Biochemist: The target is an XRE family transcriptional regulator from Corynebacterium: MGKTSVENFDAGKFRQIREAAGLSVTDLAKQSGISRGAISQWENGISTPSVARLTAVLAVLDSHASEVLDVVPTDFDLRTLRILSGLTRSDVATFLKLSESGWGDIERGTTPLSVARIEPLSKLLGTDQTTIVRAAQRTIDNNR

The starting nanobody, numbered sequentially along its chain, is: EVQLVESGGGLVQAGGSLRLSCVASGISSLSSNAAWYRQPPGNERDWVATINGLGTNYADSVKGRFTVSRDNAKNTLYLQMNSLEPEDTATYYCWDVLASIWGQGTLVTVSS

This is the structural model for those sequences.
């Protein structure tokens, strides 16, 4: 089973949020159940967390993965929304009744997201339709 | 095996509050994409709220009244429901996309 790493993870923002909460790396590890070594590697830029592990750690900090990327939320593309939602390309493709390559083309920006898929995708990703439309346009703009 | 157990439902008068809990058994669940749904009597299951890496999001009908949160130390998802209305009467379910299963739910009845 493959894992989904958080693209554009900003180690500095992550460290700042931990420090603002007043927790050491050891404290955060104890409270989140994620090893101290893993958290240290994220903060030092040695490795990039999976969405699942980052979400677990940020829950202790009362924060969300969207707050620790070097891309602002208004610039998120569809791939970023999917990754932060904790879903694989296969998950989205299955839900939208697309082939995995069909969703891949949409996520790469070579095929537009159809209007009919906006609402189902917003429900699947747990966000509003305006966010989906903005991300779809960003996906097209970024791919060129 | 992941199992989801909802609790905290009951009978409450309109304007009241309840806090629902969902405990996951199985270590890796309720991590990245967790949600609350509800099924009103005689109706389909409707989305209520989601918490994931994007933050929190709510159905329009509950915005400002309901708050989803989580406690990973207890592997628990919460739904704080305030200013309850009779239309909120439903069986409430938690759901985790990775678990792909539903629990038994917890019944919330809001009387006028």
């Amino acid at each position: 089973m493959g894992k989904t790493s958080v693209e554009n993870f900003d180690a500095g923002k992550f460290r700042q949020i931990r420090e603002a909460a007043g927790l050491s790396v050891t404290d955060l590890a104890k409270q989140s159940g994620i090893s101290r070594g893993a958290i240290s590697q994220w903060e030092n830029g040695i490795s990039t967390p999976s969405v699942a592990r980052l979400t677990a750690v940020l829950a202790v900090l009362d924060s969300h993965a969207s707050e620790v990327l070097d891309v602002v939320p208004t610039d998120f593309d569809l791939r970023t929304l999917r990754i932060l939602s904790g879903l694989t390309r296969s998950d989205v493709a299955t839900f939208l009744k697309l082939s995995e390559s069909g969703w891949g083309d949409i996520e790469r920006g070579t095929t537009p997201l159809s209007v009919a898929r906006i609402e189902p995708l917003s429900k699947l990703l747990g966000t509003d339709q305006t966010t989906i439309v903005r991300a779809a346009q960003r996906t097209i703009d970024n791919n060129r | 095996e992941v199992q989801l157990v909802e609790s905290g439902g009951g009978l409450v008068q309109a304007g009241g509050s309840l806090r629902l809990s969902c405990v996951a058994s199985g270590i890796s669940s309720l991590s990245s994409n967790a949600a609350w749904y509800r099924q009103p009597p005689g109706n389909e299951r409707d989305w209520v709220a989601t918490i994931n890496g994007l933050g929190t999001n709510y159905a329009d009908s509950v915005k400002g009244r309901f708050t989803v949160s989580r406690d990973n130390a207890k592997n628990t998802l919460y739904l704080q429901m305030n200013s309850l209305e009779p239309e909120d009467t439903a069986t409430y379910y938690c759901w985790d996309v990775l678990a792909s299963i539903w629990g038994q739910g917890t019944l919330v009845t809001v009387s006028s």

Structural biologist: Every structure and binding effect here is computed, with no experimental measurement behind it.

Biochemist: The first step is Thr50Leu in the binder's CDR2, where threonine rests against target Gly126. Is predicted binding up, down or flat?

Structural biologist: Down, so the starting design remains the incumbent. The variant has no reliable placement on the target. Leucine may be too bulky beside that loop.

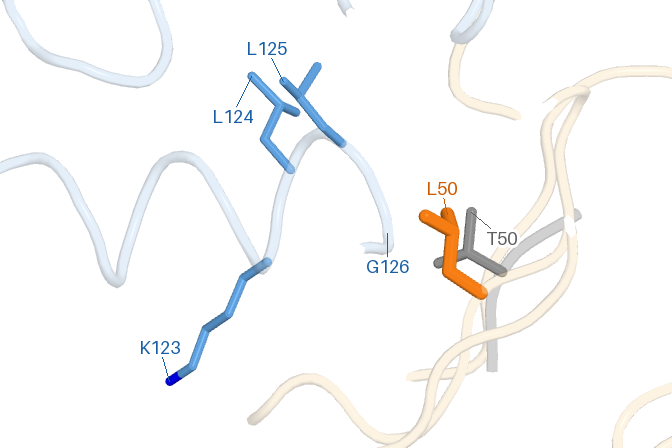
Thr50Leu near target Leu125 and Gly126, with the old side chain gray, the new one orange and target residues blue. Only one of the repeated predictions is pictured each time, with dashes for its possible hydrogen bonds; the text counts only contacts that most of the models share.

Biochemist: Binder Asn57, in CDR2, lies against target Gly126 and Thr127 and hydrogen-bonds to their backbone. Would Asn57Val hurt the grip?

Structural biologist: Yes, predicted binding weakens, and the docking becomes uncertain. Valine's side chain cannot make those hydrogen bonds, a plausible cost. Asn57 stays.

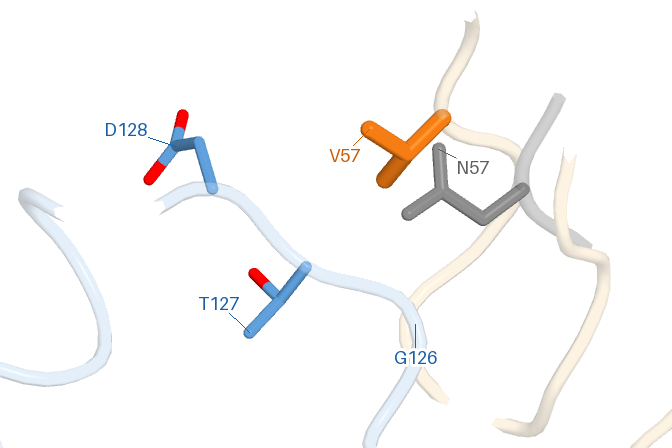
Asn57Val beside target Gly126, Thr127 and Asp128.

Biochemist: CDR1's Ser32 touches target Val51 and Ala52, while CDR2's Leu54 meets target Phe76, Leu81 and Leu84. If the incumbent acquires Ser32Arg and Leu54Phe, which way does binding move?

Structural biologist: Downward, the prediction says, with no dependable arrangement, so neither is kept. Both enlarge a side chain against a nonpolar surface, and either could crowd it.

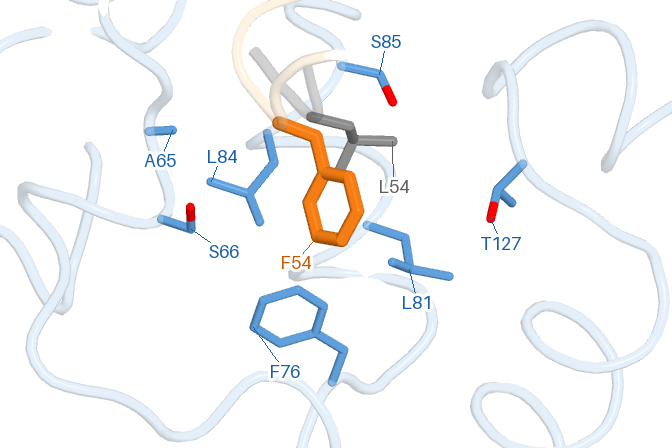
Leu54Phe among target Phe76, Leu81 and Leu84.

Biochemist: Next come Asn33Tyr in CDR1 and Ser100Asn in CDR3. Asn33 touches target Ser85 and hydrogen-bonds to its backbone; Ser100 has no lasting contact. Does the fit improve?

Structural biologist: Yes, predicted binding improves greatly, and both swaps enter the incumbent. Tyr33 lies against target Ser85 and Leu125 and hydrogen-bonds to the backbone of Leu124 and Gly126. Binder Arg70 gains target Thr55 and binder Leu98 gains Gly86, while Thr50 and Asn57 lose their packing against the target loop. Tyrosine's ring and far-reaching hydroxyl look like the explanation, since Asn100 makes no steady contact, but the swaps are not separated.

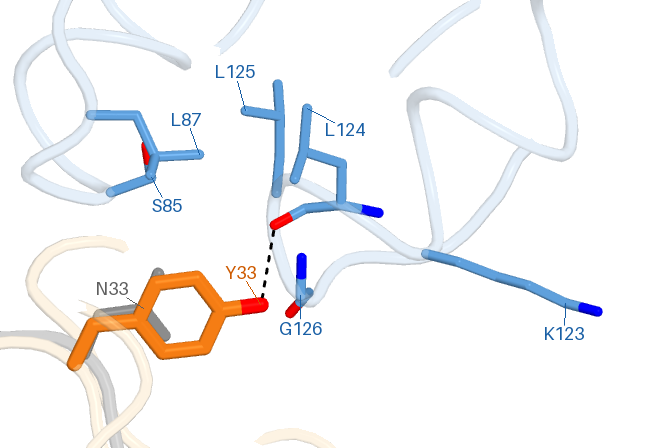
Asn33Tyr with target Ser85, Leu124, Leu125 and Gly126.

Biochemist: Binder Ser32 now touches target Val51 and Thr55, and its CDR1 neighbor Ala34 has no stable contact. After Ser32Val and Ala34Leu, is binding up, down or flat?

Structural biologist: Up, by prediction, and both carry forward. Val32 sits against target Val51 and Ala52, a sensible home for a small nonpolar group. Leu34 stays off the target, and binder Leu54 loses a contact with target Thr127. The gain could come from valine's packing, an indirect effect of leucine, or both.

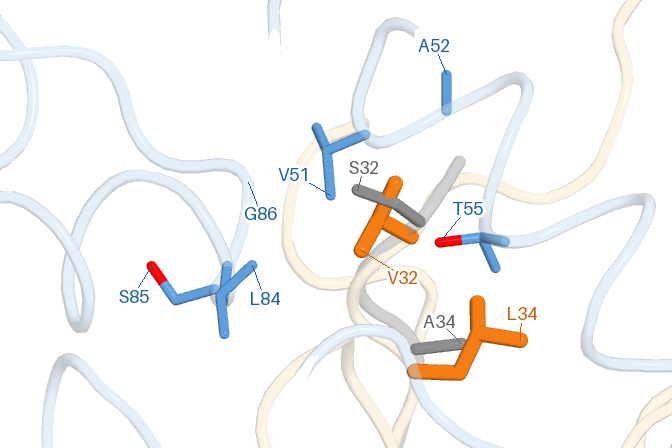
Ser32Val and Ala34Leu, shown with target Val51, Ala52 and Thr55.

Biochemist: Binder Asn57 now only grazes target Gly126, Thr127 and Asp128, while CDR3's Leu98 rests on Gly86 and Leu87. Would Asn57Ser with Leu98Phe hurt the grip?

Structural biologist: Yes, severely in the prediction, and the incumbent stands. No trustworthy complex emerges. The ring may fit poorly against the target loop, or serine may be too short; I cannot tell which.

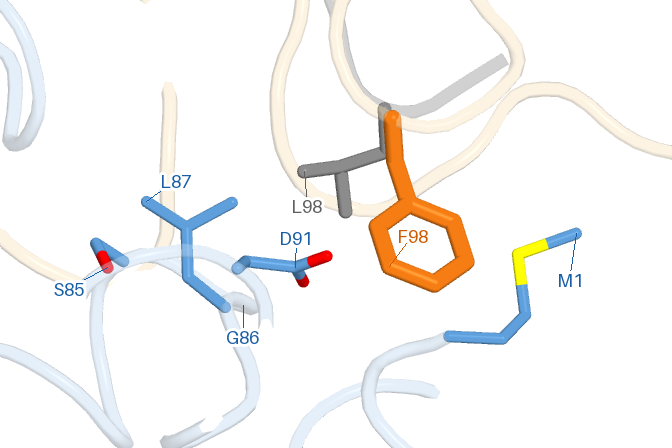
Leu98Phe near target Gly86 and Leu87.

Biochemist: Suppose the incumbent takes Leu98Phe, at that same Gly86 and Leu87 contact, with Gly55Asp. Binder Gly55, in CDR2, just brushes target His64. Where does binding go?

Structural biologist: Far downward, most likely, with the placement unresolved, so both are dropped. Phe98 recurring makes it suspect, but replacing glycine with a charged residue could be enough by itself.

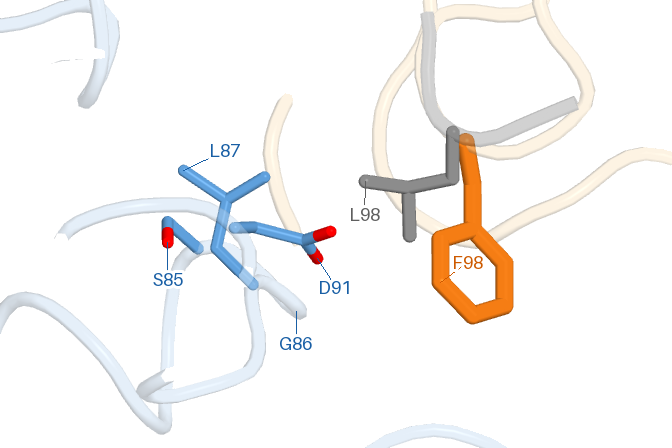
Leu98Phe laid onto the earlier design's pose, beside target Gly86 and Leu87.

Biochemist: Binder Tyr33 contacts target Ser85, Leu124 and Leu125, hydrogen-bonding to the backbone of Leu124 and Gly126. Asn57 skims Gly126 through Asp128. Do Tyr33Arg and Asn57Arg improve complementarity?

Structural biologist: No, computed binding worsens sharply, and neither is retained. The binder finds no convincing position. Flexible, charged arginine probably substitutes poorly for a ring among leucines, though the swap at 57 may contribute.

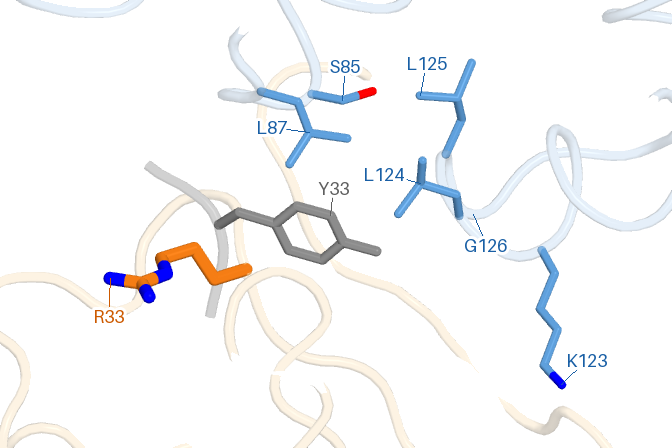
Tyr33Arg with target Ser85, Leu124, Leu125 and Gly126.

Biochemist: Now Gly55Asn alone, where the binder's glycine has that faint contact with target His64. Up, down or flat?

Structural biologist: Steeply down in the model, without a settled binding mode, so Gly55 stays. So slight a contact doesn't explain this. Perhaps CDR2 needs a backbone shape that favors glycine, or has no room for a side chain, which would also fit the aspartate result.

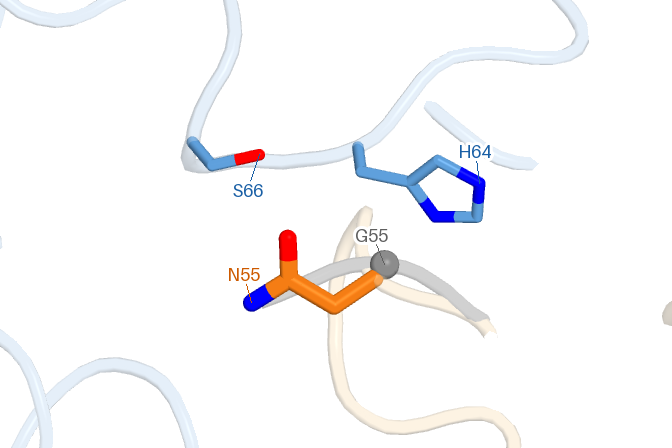
Gly55Asn laid onto the earlier design's pose, near target His64 and Ser66.

Biochemist: Binder Leu54 nestles against target Leu81 and Leu84, and its backbone hydrogen-bonds to Ser66. Would Leu54Ile weaken the grip?

Structural biologist: No, it is predicted to strengthen it, and Ile54 joins the incumbent. It keeps those interactions and also reaches target Leu125 and Thr127. The two side chains are equal in size, so branching closer to the backbone seems to suit this hydrophobic patch better.

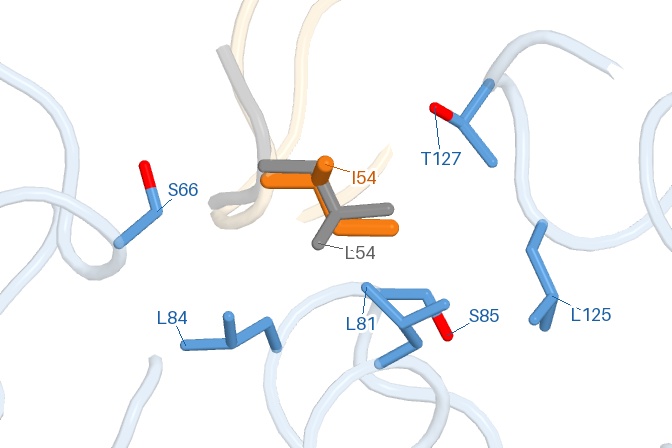
Leu54Ile among target Ser66, Leu81, Leu84, Leu125 and Thr127.

Biochemist: Binder Tyr33 now touches target Ser85, Leu87, Leu124 and Leu125, and hydrogen-bonds to the backbone of Lys123, Leu124 and Gly126. With Tyr33Val, which way would binding move?

Structural biologist: A long way down, the model suggests, and no clear docking survives. Tyr33 is kept. Valine lacks both the ring's reach and a polar group, which even the original asparagine offered, so hydrophobicity alone appears insufficient.

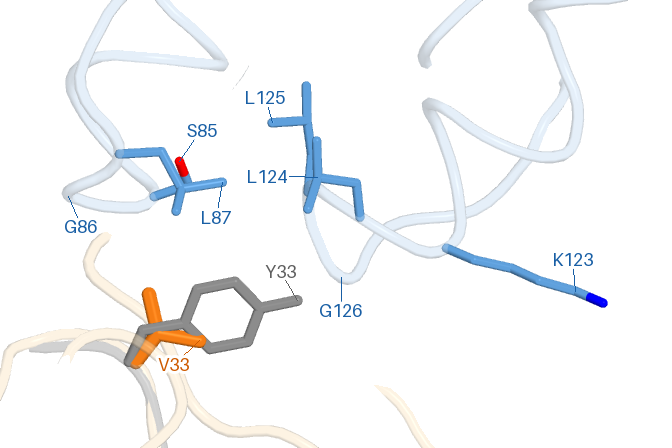
Tyr33Val laid onto the earlier design's pose, with target Ser85, Leu87, Leu124 and Leu125.

Biochemist: Take Tyr33Val again, replacing those same tyrosine contacts, and add Ile54Leu. Binder Ile54 touches target Leu81, Leu84, Leu125 and Thr127, with a backbone hydrogen bond to Ser66. Is the fit better?

Structural biologist: No, predicted binding is much worse and the arrangement again unreliable, leaving the incumbent unchanged. Val33 alone does as much, so this says little about Leu54 except that it offers no rescue.

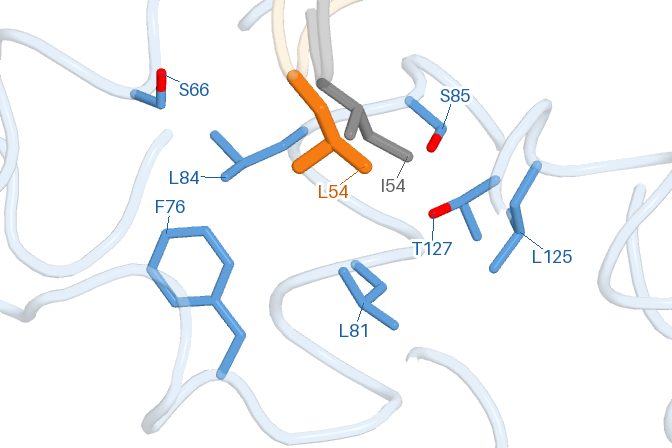
Ile54Leu with target Leu81, Leu84, Leu125 and Thr127.

Biochemist: In CDR2, Ile51 leans on target His64, and Gly53 makes backbone-to-backbone hydrogen bonds with target Ala65, Ser66 and Leu84. After Ile51Phe and Gly53Pro: up, down or flat?

Structural biologist: Down heavily in the prediction, with no credible placement, so both are discarded. Proline has no backbone NH to donate and restricts the loop's shape, which could disrupt that pairing. The larger Phe51 may share the blame.

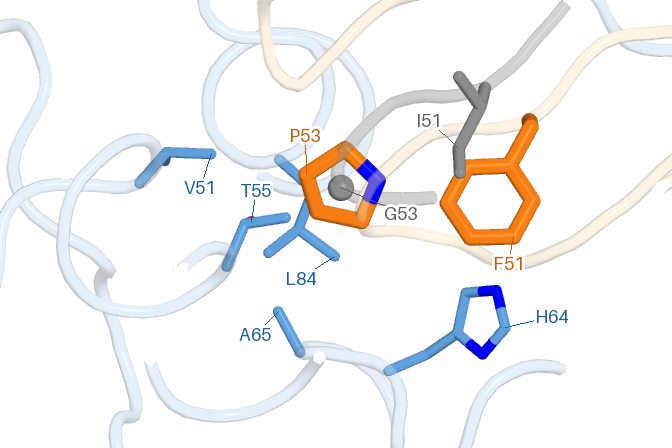
Gly53Pro and Ile51Phe near target His64, Ala65 and Leu84.

Biochemist: Would Ile54Gln hurt the grip, with the binder's isoleucine sitting among target Leu81, Leu84, Leu125 and Thr127?

Structural biologist: Yes, modelled binding falls drastically, and the binder's position is left in doubt. Ile54 remains. Burying a polar amide among leucines is probably costly, consistent with both leucine and isoleucine being accommodated here.

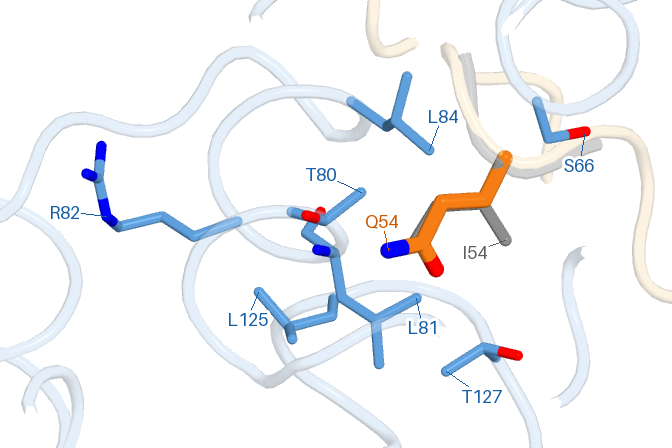
Ile54Gln laid onto the earlier design's pose, with target Leu81, Leu84 and Leu125.

Biochemist: Binder Leu34 has no steady target contact, and Ile54 occupies that same leucine patch. If the incumbent acquires Leu34Ala and Ile54Leu, where does binding move?

Structural biologist: Downward, most likely, so neither is adopted. Leu54 keeps target Leu81, Leu84 and the backbone bond to Ser66 but gives up Leu125 and Thr127, and binder Tyr33 loses target Leu87. Ala34 makes no steady contact. Undoing isoleucine's earlier gain could account for the decline, so Leu34's own value remains open.

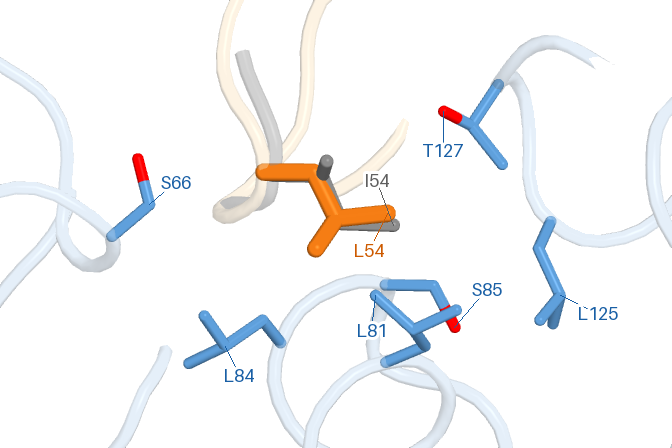
Ile54Leu beside target Ser66, Leu81, Leu84, Leu125 and Thr127.

Biochemist: Which design comes out best overall?

Structural biologist: The one carrying Ser32Val, Asn33Tyr, Ala34Leu, Leu54Ile and Ser100Asn. It has a confidently modelled interface and is predicted to bind far better than the start.

Its sequence is: EVQLVESGGGLVQAGGSLRLSCVASGISSLSVYLAWYRQPPGNERDWVATINGIGTNYADSVKGRFTVSRDNAKNTLYLQMNSLEPEDTATYYCWDVLANIWGQGTLVTVSS

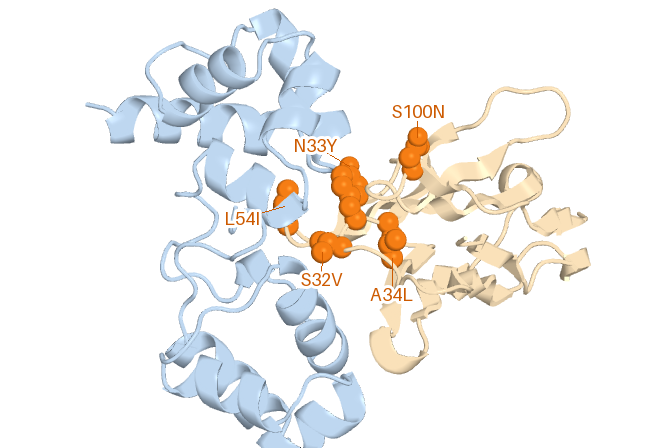
The whole final complex, with the target pale blue, the binder pale orange and side chains that differ from the start as orange spheres.

Biochemist: So what does this target want from a binder?

Structural biologist: The predictions favor nonpolar packing combined with hydrogen bonds to the target's backbone. At binder position 33 they favor tyrosine, whose ring meets target Leu87, Leu124 and Leu125 while it bonds to the nearby backbone. At 54 they favor a branched aliphatic side chain, isoleucine over leucine, against target Leu81, Leu84 and Leu125. Around it, CDR2 is best left with Gly53 for backbone pairing, Asn52 bonding to target Leu125's backbone, and Thr50, Gly55 and Asn57 intact.

Binder Val32 on target Val51 and Ala52, Leu98 on Gly86 and Leu87, and Ile51 on His64 add nonpolar support, while framework Arg70 and Asn72 touch target Thr55 and Ala56. None of these has its contribution isolated, nor do Leu34 and Asn100.

The predictions argue against leucine at 50, valine at 33 or 57, glutamine at 54 and asparagine at 55. Arginine at 32, 33 or 57, phenylalanine at 51, 54 or 98, proline at 53, aspartate at 55 and serine at 57 also look unfavorable, though each appears only alongside another swap.